The target is CutA, a bacterial divalent-cation tolerance protein. Its sequence is: MDTQALQVFVTFPTRESAESVAEGLVANHLAACAQILGPIKSVYRWQGQVESASEWLCLIKTSQKAFQDLANFVKSRHPYEVPEIIAVPICDGIPAYLNWLFESLRI

The site spans helices, strands and the loops beside them, and it mixes aromatic and charged side chains with exposed backbone. The binder is a helical minibinder of 81 residues that makes most of its contacts through its second helix.

The starting sequence is: GREKRRLMEEIRRSIELLQELMAIFREALREKYRERLEQVKSGKERKKVLDERFREQDKFYDRADKEIRALREKLEELERQ

In silico complex, binder last:
């Protein structure tokens, strides 16, 4: 039984890419759900210059057990060669919600 | 029996072949867009070219993902028999 829930963060350059990957993750039971926030303003350094752009942030609920498959799915479809895919543990939650989260990841 | 096991093996092989084709297609797109990505002059322009490549990939990947999901559901059904 997978007992560690994760909050995963992935950024996308467009709303369409965020929606496409998020839908695929849920459809393939790699995520229980995903929220898409955007546009957000990303500030970064590229070739020595500080630049900014609009991006979309995907908040993904999954488990430690599913994480590697989730990351592989995202990497294979993400516009970027090295996408931002980072996770934090969900330390606590309402038991009914956490049960639903884990049940959603079963095939 | 033996016929069920052969069918399941064929389905697994089909999934593997689809995944191999997806990887080949992605690599071909990386090569197709390589020169344009070498010529970009800003991070914003780079993201635009990468999004264009993504959209082209997504047309094929969306169909392949749906087919893989259908094949996996068929495997699950056979395992329950």
């Amino acid at each position: 039984m997978d007992t560690q829930a994760l909050q995963v963060f992935v950024t996308f350059p467009t709303r369409e890419s965020a929606e496409s990957v998020a839908e695929g993750l849920v459809a393939n039971h790699l995520a229980a759900c995903a929220q898409i926030l955007g546009p957000i303003k990303s500030v970064y350094r590229w070739q020595g210059q500080v630049e900014s752009a609009s991006e979309w942030l995907c908040l993904i609920k999954t488990s430690q057990k599913a994480f590697q498959d989730l990351a592989n799915f995202v990497k294979s479809r993400h516009p970027y060669e090295v996408p931002e895919i980072i996770a934090v543990p969900i330390c606590d939650g309402i038991p009914a919600y956490l049960n639903w989260l884990f049940e959603s990841l079963r095939i | 029996g033996r016929e069920k096991r052969r069918l399941m093996e064929e389905i697994r092989r089909s999934i593997e072949l689809l995944q191999e084709l997806m990887a080949i297609f992605r690599e071909a797109l990386r090569e197709k867009y390589r020169e344009r990505l070498e010529q970009v002059k800003s991070g914003k322009e780079r993201k635009k070219v990468l999004d264009e490549r993504f959209r082209e990939q997504d047309k094929f990947y969306d169909r392949a993902d749906k087919e893989i999901r259908a094949l996996r559901e068929k495997l699950e059904e056979l395992e329950r028999q």

All structures and outcomes here come from a structural model, so they are plausible predictions that no measurement has confirmed. Each candidate is built from and compared with the best design so far, called the template. Changes always refer to the binder, and target residues are marked as such.

## Candidate 1: R30P, K41E, R46Q

Together, R30P, K41E and R46Q are predicted to destabilize the complex severely. In the template, R30 in helix 1 forms a salt bridge with target E81, R46 in helix 2 rests against target W46, and loop residue K41 grazes that same tryptophan. The candidate cannot be placed reliably on the target. Proline removes the charge at position 30 and may distort the helix, though its effect cannot be separated from the others.

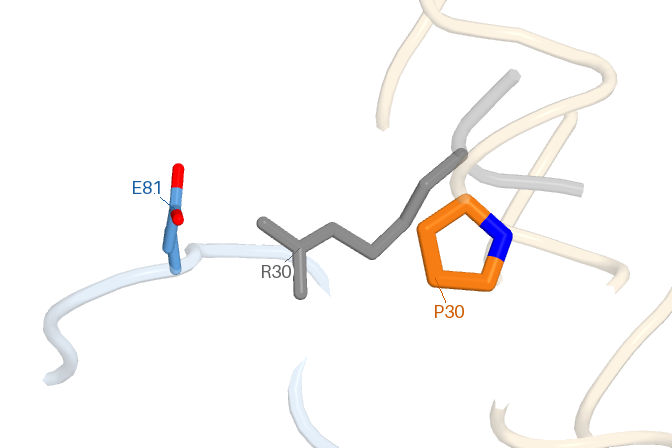
R30P beside target E81, with the old side chain in gray, the new one in orange and the target in blue. These views use one predicted model apiece and draw its polar contacts as dashes; the text follows the consensus of the predictions, so the two can differ.

## Candidate 2: Y61Q

With Y61Q, predicted binding is weaker. Y61 in helix 2 lies against target S76 and R77, and with glutamine there the binding arrangement becomes uncertain. A flat aromatic ring probably offers the arginine a better surface than a flexible amide does.

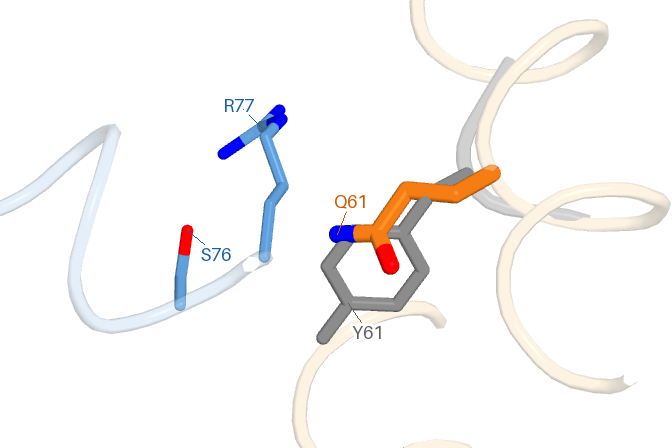
Y61Q with target S76 and R77.

## Candidate 3: K44I, K47E, R72P

The combination of K44I, K47E and R72P is predicted to diminish binding greatly. K47 sits among target Y44, A53 and Y80 and pairs with target E55, while K44 and R72 only brush target E51 and N28, respectively. No dependable complex emerges. Repulsion between the new glutamate and target E55 could be responsible, as could a proline within helix 2.

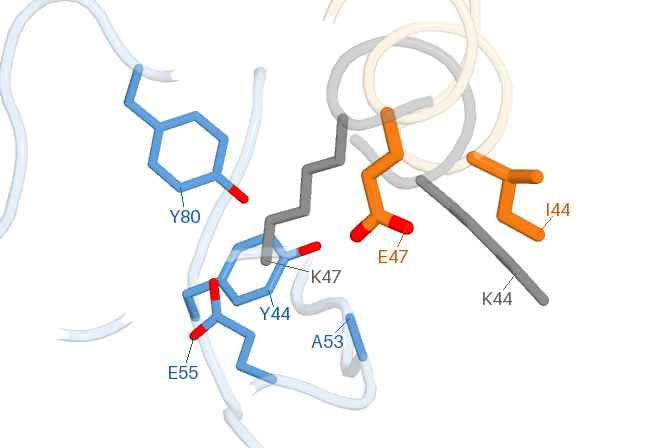
K47E and K44I, shown with target Y44, A53, E55 and Y80.

## Candidate 4: R46E, R72N

R46E with R72N is predicted to stabilize the complex. Like the arginine before it, E46 lies against target W46, but it adds a hydrogen bond, plausibly because a carboxylate can accept one from the indole NH. Farther along helix 2, N72 gives up a faint contact with target N28. The new bond is an appealing explanation, although neither change is tested alone. This candidate becomes the template.

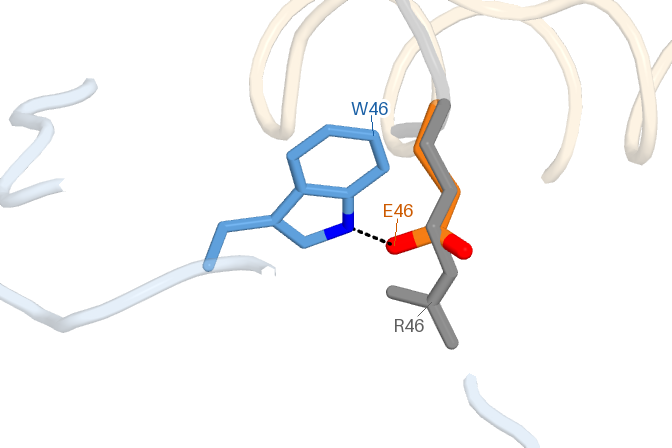
R46E next to target W46.

## Candidate 5: R26T, L50V

Predicted binding is much weaker with R26T and L50V. In the template, R26 reaches from helix 1 to hydrogen-bond with the backbone of target K75, S76 and H78, and L50 in helix 2 covers target P79 and Y80. The candidate has no well-defined placement. Both replacements are shorter and beta-branched, so they may fall short of the target while also suiting a helix less well.

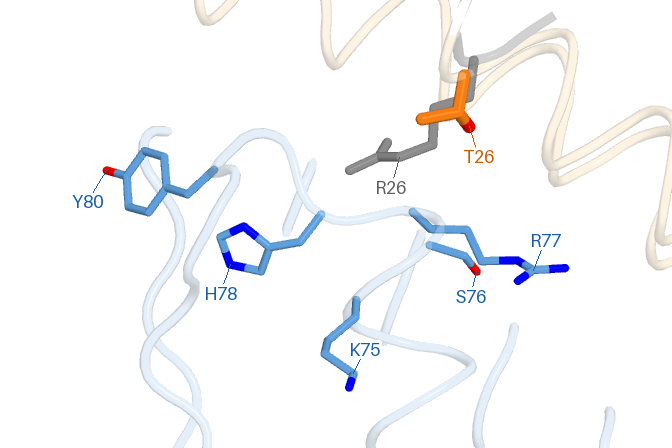
R26T, laid onto the template's pose, with target K75, S76, R77 and H78.

## Candidate 6: K47R, L50I, D51E

K47R, L50I and D51E are jointly predicted to diminish binding. R47 still touches target A53 but loses the lysine's contacts with target Y44, E55 and Y80. I50 stays against target P79 and Y80, whereas binder E51 meets target T14 without the former hydrogen bond. Binder F54 also loses contact with target R77. Each change preserves chemical class, which suggests that length and shape matter along this stretch of helix 2.

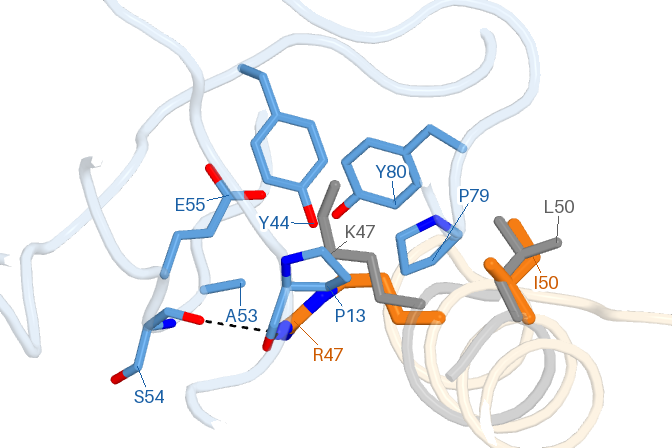
K47R and L50I among target Y44, A53, E55, P79 and Y80.

## Candidate 7: E76H

E76H leaves predicted binding essentially unchanged. Near the end of helix 2, a salt bridge to target R106 gives way to contact between the histidine and target I107. The exchange may be even, or both interactions may contribute little. The template keeps E76.

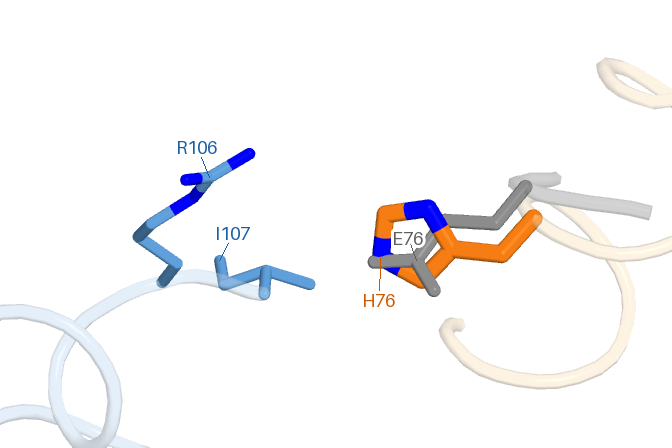
E76H near target R106 and I107.

## Candidate 8: F54W

Predicted binding is stronger with F54W. The phenylalanine in helix 2 contacts target S17, R77 and P79. Tryptophan spreads across target E16, S17, S20 and P79 and hydrogen-bonds to the backbone of target R77. Its larger ring and NH donor appear to suit this partly polar patch, even though binder D51 loses its hydrogen bond to target T14. W54 joins E46 and N72 in the template.

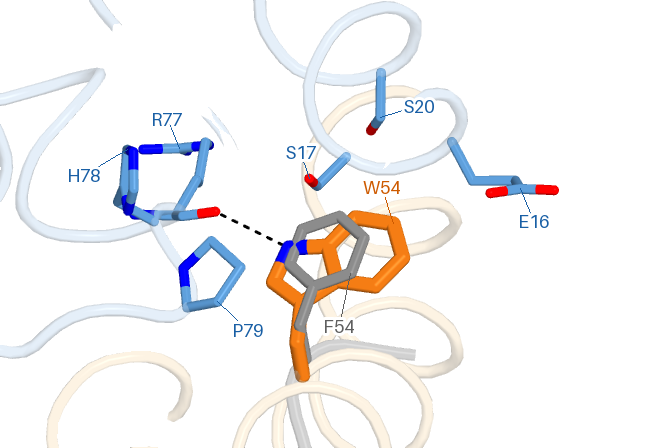
F54W with target E16, S17, S20, R77, H78 and P79.

## Candidate 9: E76H, R80H

Pairing E76H with R80H makes little difference to predicted binding. In the current template, neither original residue holds a lasting contact with the target. H76 only skims target I107 and H80 stays free, consistent with a helix end at the margin of the interface. Neither change is kept.

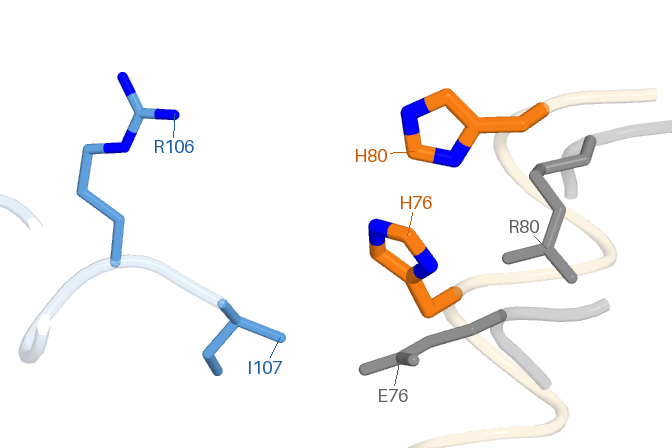
E76H and R80H, shown with target R106 and I107.

## Candidate 10: R26N

R26N is predicted to destabilize the complex. The arginine lies against target S76 and donates hydrogen bonds to the backbone of target K75 and S76, while asparagine makes no persistent contact. An amide can also donate hydrogen bonds, so the likely shortcoming is reach, perhaps along with the lost charge.

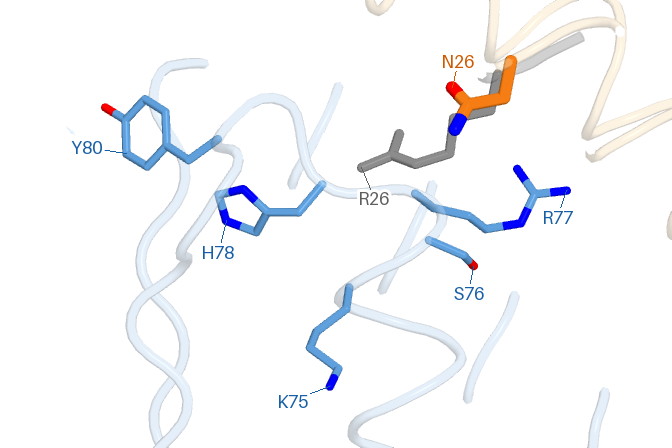
R26N beside target K75, S76, R77 and H78.

## Candidate 11: R30N, K47E, E76R

With R30N, K47E and E76R, predicted binding is far weaker. The changes remove the arginine that pairs with target E81 and the lysine that hydrogen-bonds to target Y80 beside target Y44, A53 and E55. E76 has no stable contact to lose. The candidate's position on the target is unresolved, but losing positive charge opposite the target's glutamates is a reasonable explanation.

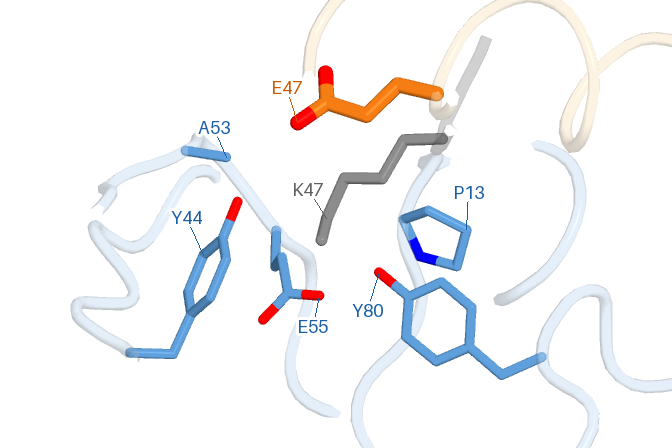
K47E, overlaid on the template's pose, with target Y44, A53, E55 and Y80.

## Candidate 12: L50V, W54D

L50V plus W54D is predicted to diminish binding sharply. In the template, L50 leans on target Y80, and W54 spans the surface from target E16, S17 and S20 to target P79. No reliable bound arrangement remains. Aspartate takes away the ring and its hydrogen bond donor and may repel target E16, while the shorter valine could add to the damage.

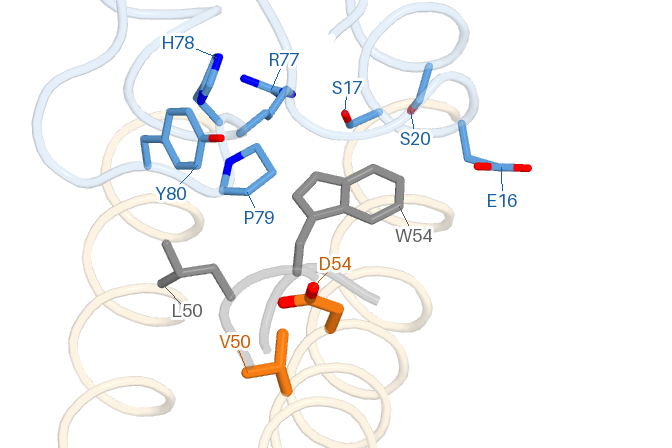
W54D and L50V with target E16, S17, S20, R77, P79 and Y80.

## Candidate 13: R30L, V40S

R30L and V40S together are predicted to destabilize the complex. L30 still touches target E81 but cannot form a salt bridge. In the binder's loop, V40 rests on target W46, which serine scarcely reaches. The cost could come from the lost charge pair, the reduced nonpolar contact or both.

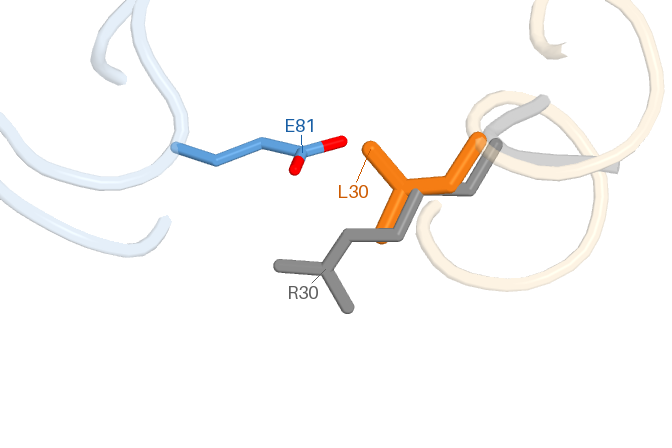
R30L next to target E81.

## Candidate 14: E76D

Predicted binding holds steady with E76D. Aspartate forms a salt bridge with target R106, where the template's glutamate has no lasting partner. An ion pair at the edge of an interface competes with water, which may explain why this one brings no clear benefit. The template is unchanged.

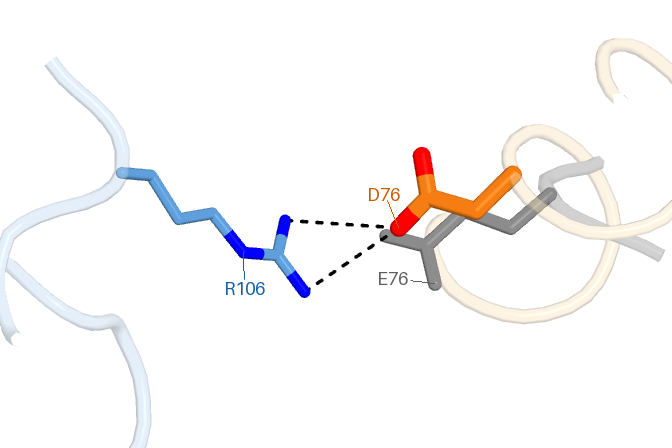
E76D beside target R106.

## Candidate 15: Y61R

Y61R is predicted to diminish binding. Arginine keeps the tyrosine's contact with target R77 but brings like charges close together, and binder R69 loses contact with target A27. Taken with Y61Q, this suggests that the position prefers an uncharged aromatic ring to a flexible polar chain.

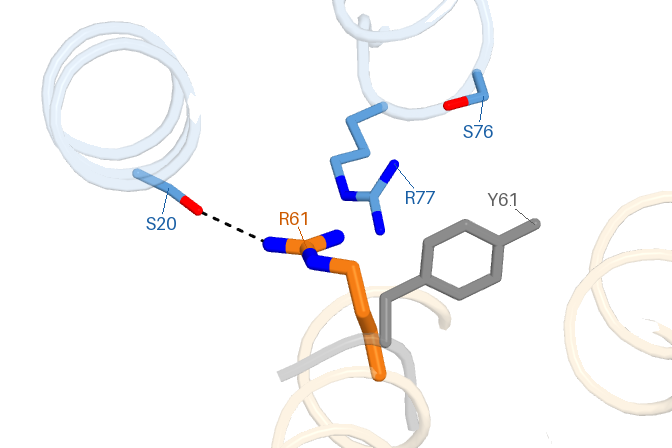
Y61R with target S20, S76 and R77.

## Candidate 16: K47Q, D58S, Y61I

For K47Q, D58S and Y61I combined, predicted binding is weaker. Q47 retains a hydrogen bond to target Y80 and touches target P13, but leaves target Y44, A53 and E55. S58 loses the aspartate's hydrogen bond to target S20, while I61 remains against target R77. Binder R26 also loses its bonds to the backbone of target K75 and S76. With losses so scattered, no single change can be blamed.

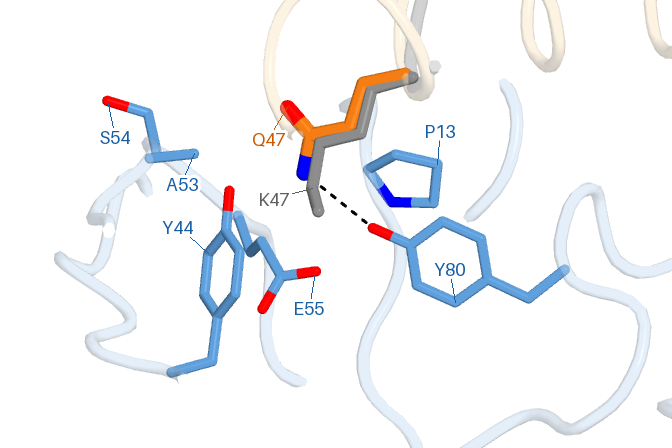
K47Q among target P13, Y44, A53, E55 and Y80.

## Candidate 17: Q19E, D51V, E76H

The set Q19E, D51V and E76H is predicted to boost binding. Where D51 touches only target T14, valine lies against target P13 as well. H76 meets target I107, binder W54 gains contact with target H78, and position 19 in helix 1 stays off the interface. Since E76H is neutral in earlier candidates, a better nonpolar fit at position 51 is plausible, but no candidate isolates it. All three changes enter the template.

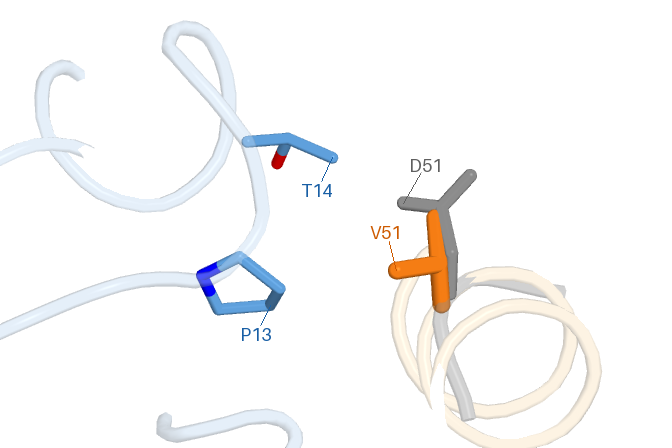
D51V beside target P13 and T14.

## Candidate 18: R53Q, R69K

R53Q with R69K makes predicted binding weaker. R53 hydrogen-bonds to the backbone of target P79 and pairs with target E81, while R69, farther along helix 2, lies over target A27 and N28. Neither replacement maintains contact, and a new bond from binder R26 to the backbone of target H78 does not compensate. Arginine's reach and broad guanidinium group probably matter at one or both positions.

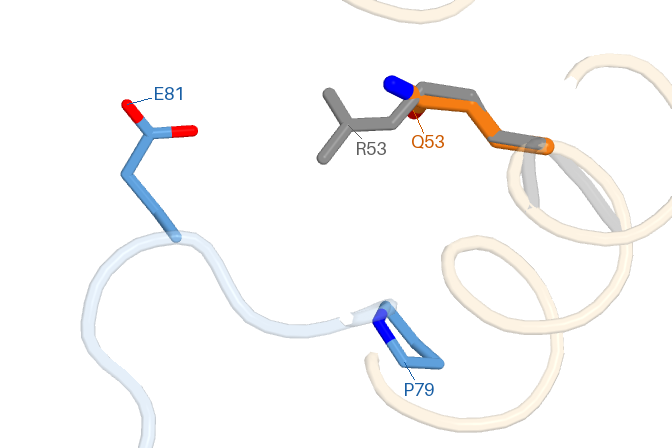
R53Q with target P79 and E81.

## Candidate 19: V40A, D58Q, E73Q

With V40A, D58Q and E73Q, predicted binding is about the same. A40 keeps only a glancing contact with target W46. Q58 gives up the hydrogen bond to target S20 and just brushes target S20 and R77, and position 73 has no steady partner before or after. The contacts of V40 and D58 therefore seem dispensable, which points toward R30L as the costlier change in candidate 13. The template stays as it is.

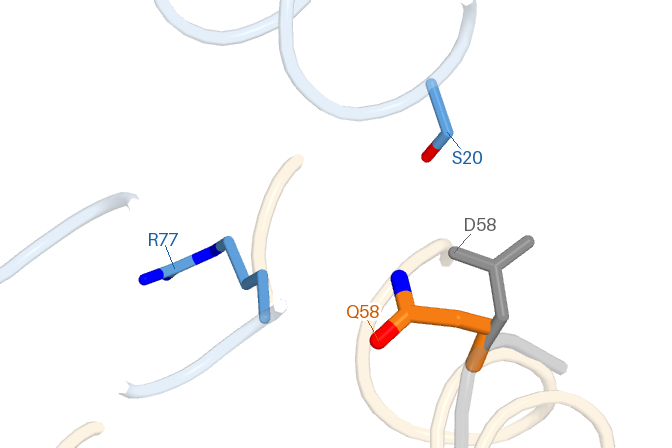
D58Q near target S20 and R77.

## The final design

Candidate 17 is the best design overall. It carries Q19E, R46E, D51V, F54W, R72N and E76H, its modelled interface is well defined, and its predicted binding is much stronger than that of the starting design.

Its sequence is: GREKRRLMEEIRRSIELLEELMAIFREALREKYRERLEQVKSGKEEKKVLVERWREQDKFYDRADKEIRALNEKLHELERQ

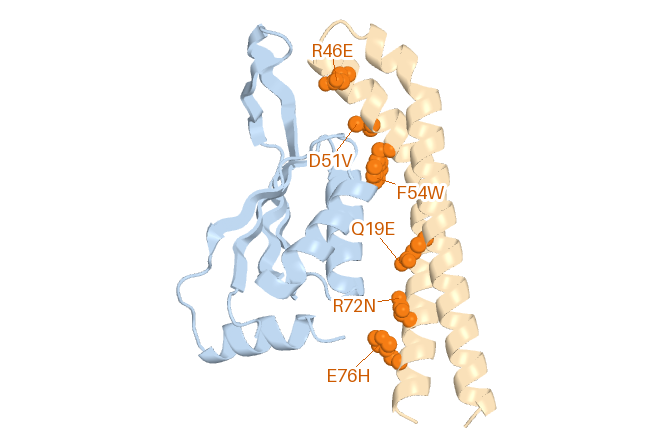
The final complex, with the target in pale blue, the binder in pale orange and side chains that differ from the start as orange spheres.

## What CutA wants from a binder

The predictions favor aromatic rings and long hydrogen bond donors around the target stretch from K75 to E81. Single changes give the clearest support to three binder residues: tryptophan at 54, which covers a broad patch and bonds to the target backbone; tyrosine at 61, against target R77; and arginine at 26, reaching the backbone of target K75 and S76.

Evidence from combined changes is less certain. It favors arginines at binder positions 30 and 53 opposite target E81, leucine at 50 on target Y80, glutamate at 46 bonding to target W46, and valine at 51 against target P13 and T14. Lysine at 47 also looks worth keeping, since every candidate that replaces it fares worse, although it is not among the final model's steady contacts. Position 76 accepts glutamate, aspartate or histidine, and positions 40, 58, 73 and 80 appear to allow some variation.

The predictions disfavor shortening the arginines that bond to the target, exchanging the aromatic rings for polar or charged chains, and placing like charges opposite target R77 or, probably, target E16 and E55. Proline within either binder helix appears only in candidates with far weaker predicted binding, and even conservative swaps deserve caution around binder positions 47 to 51.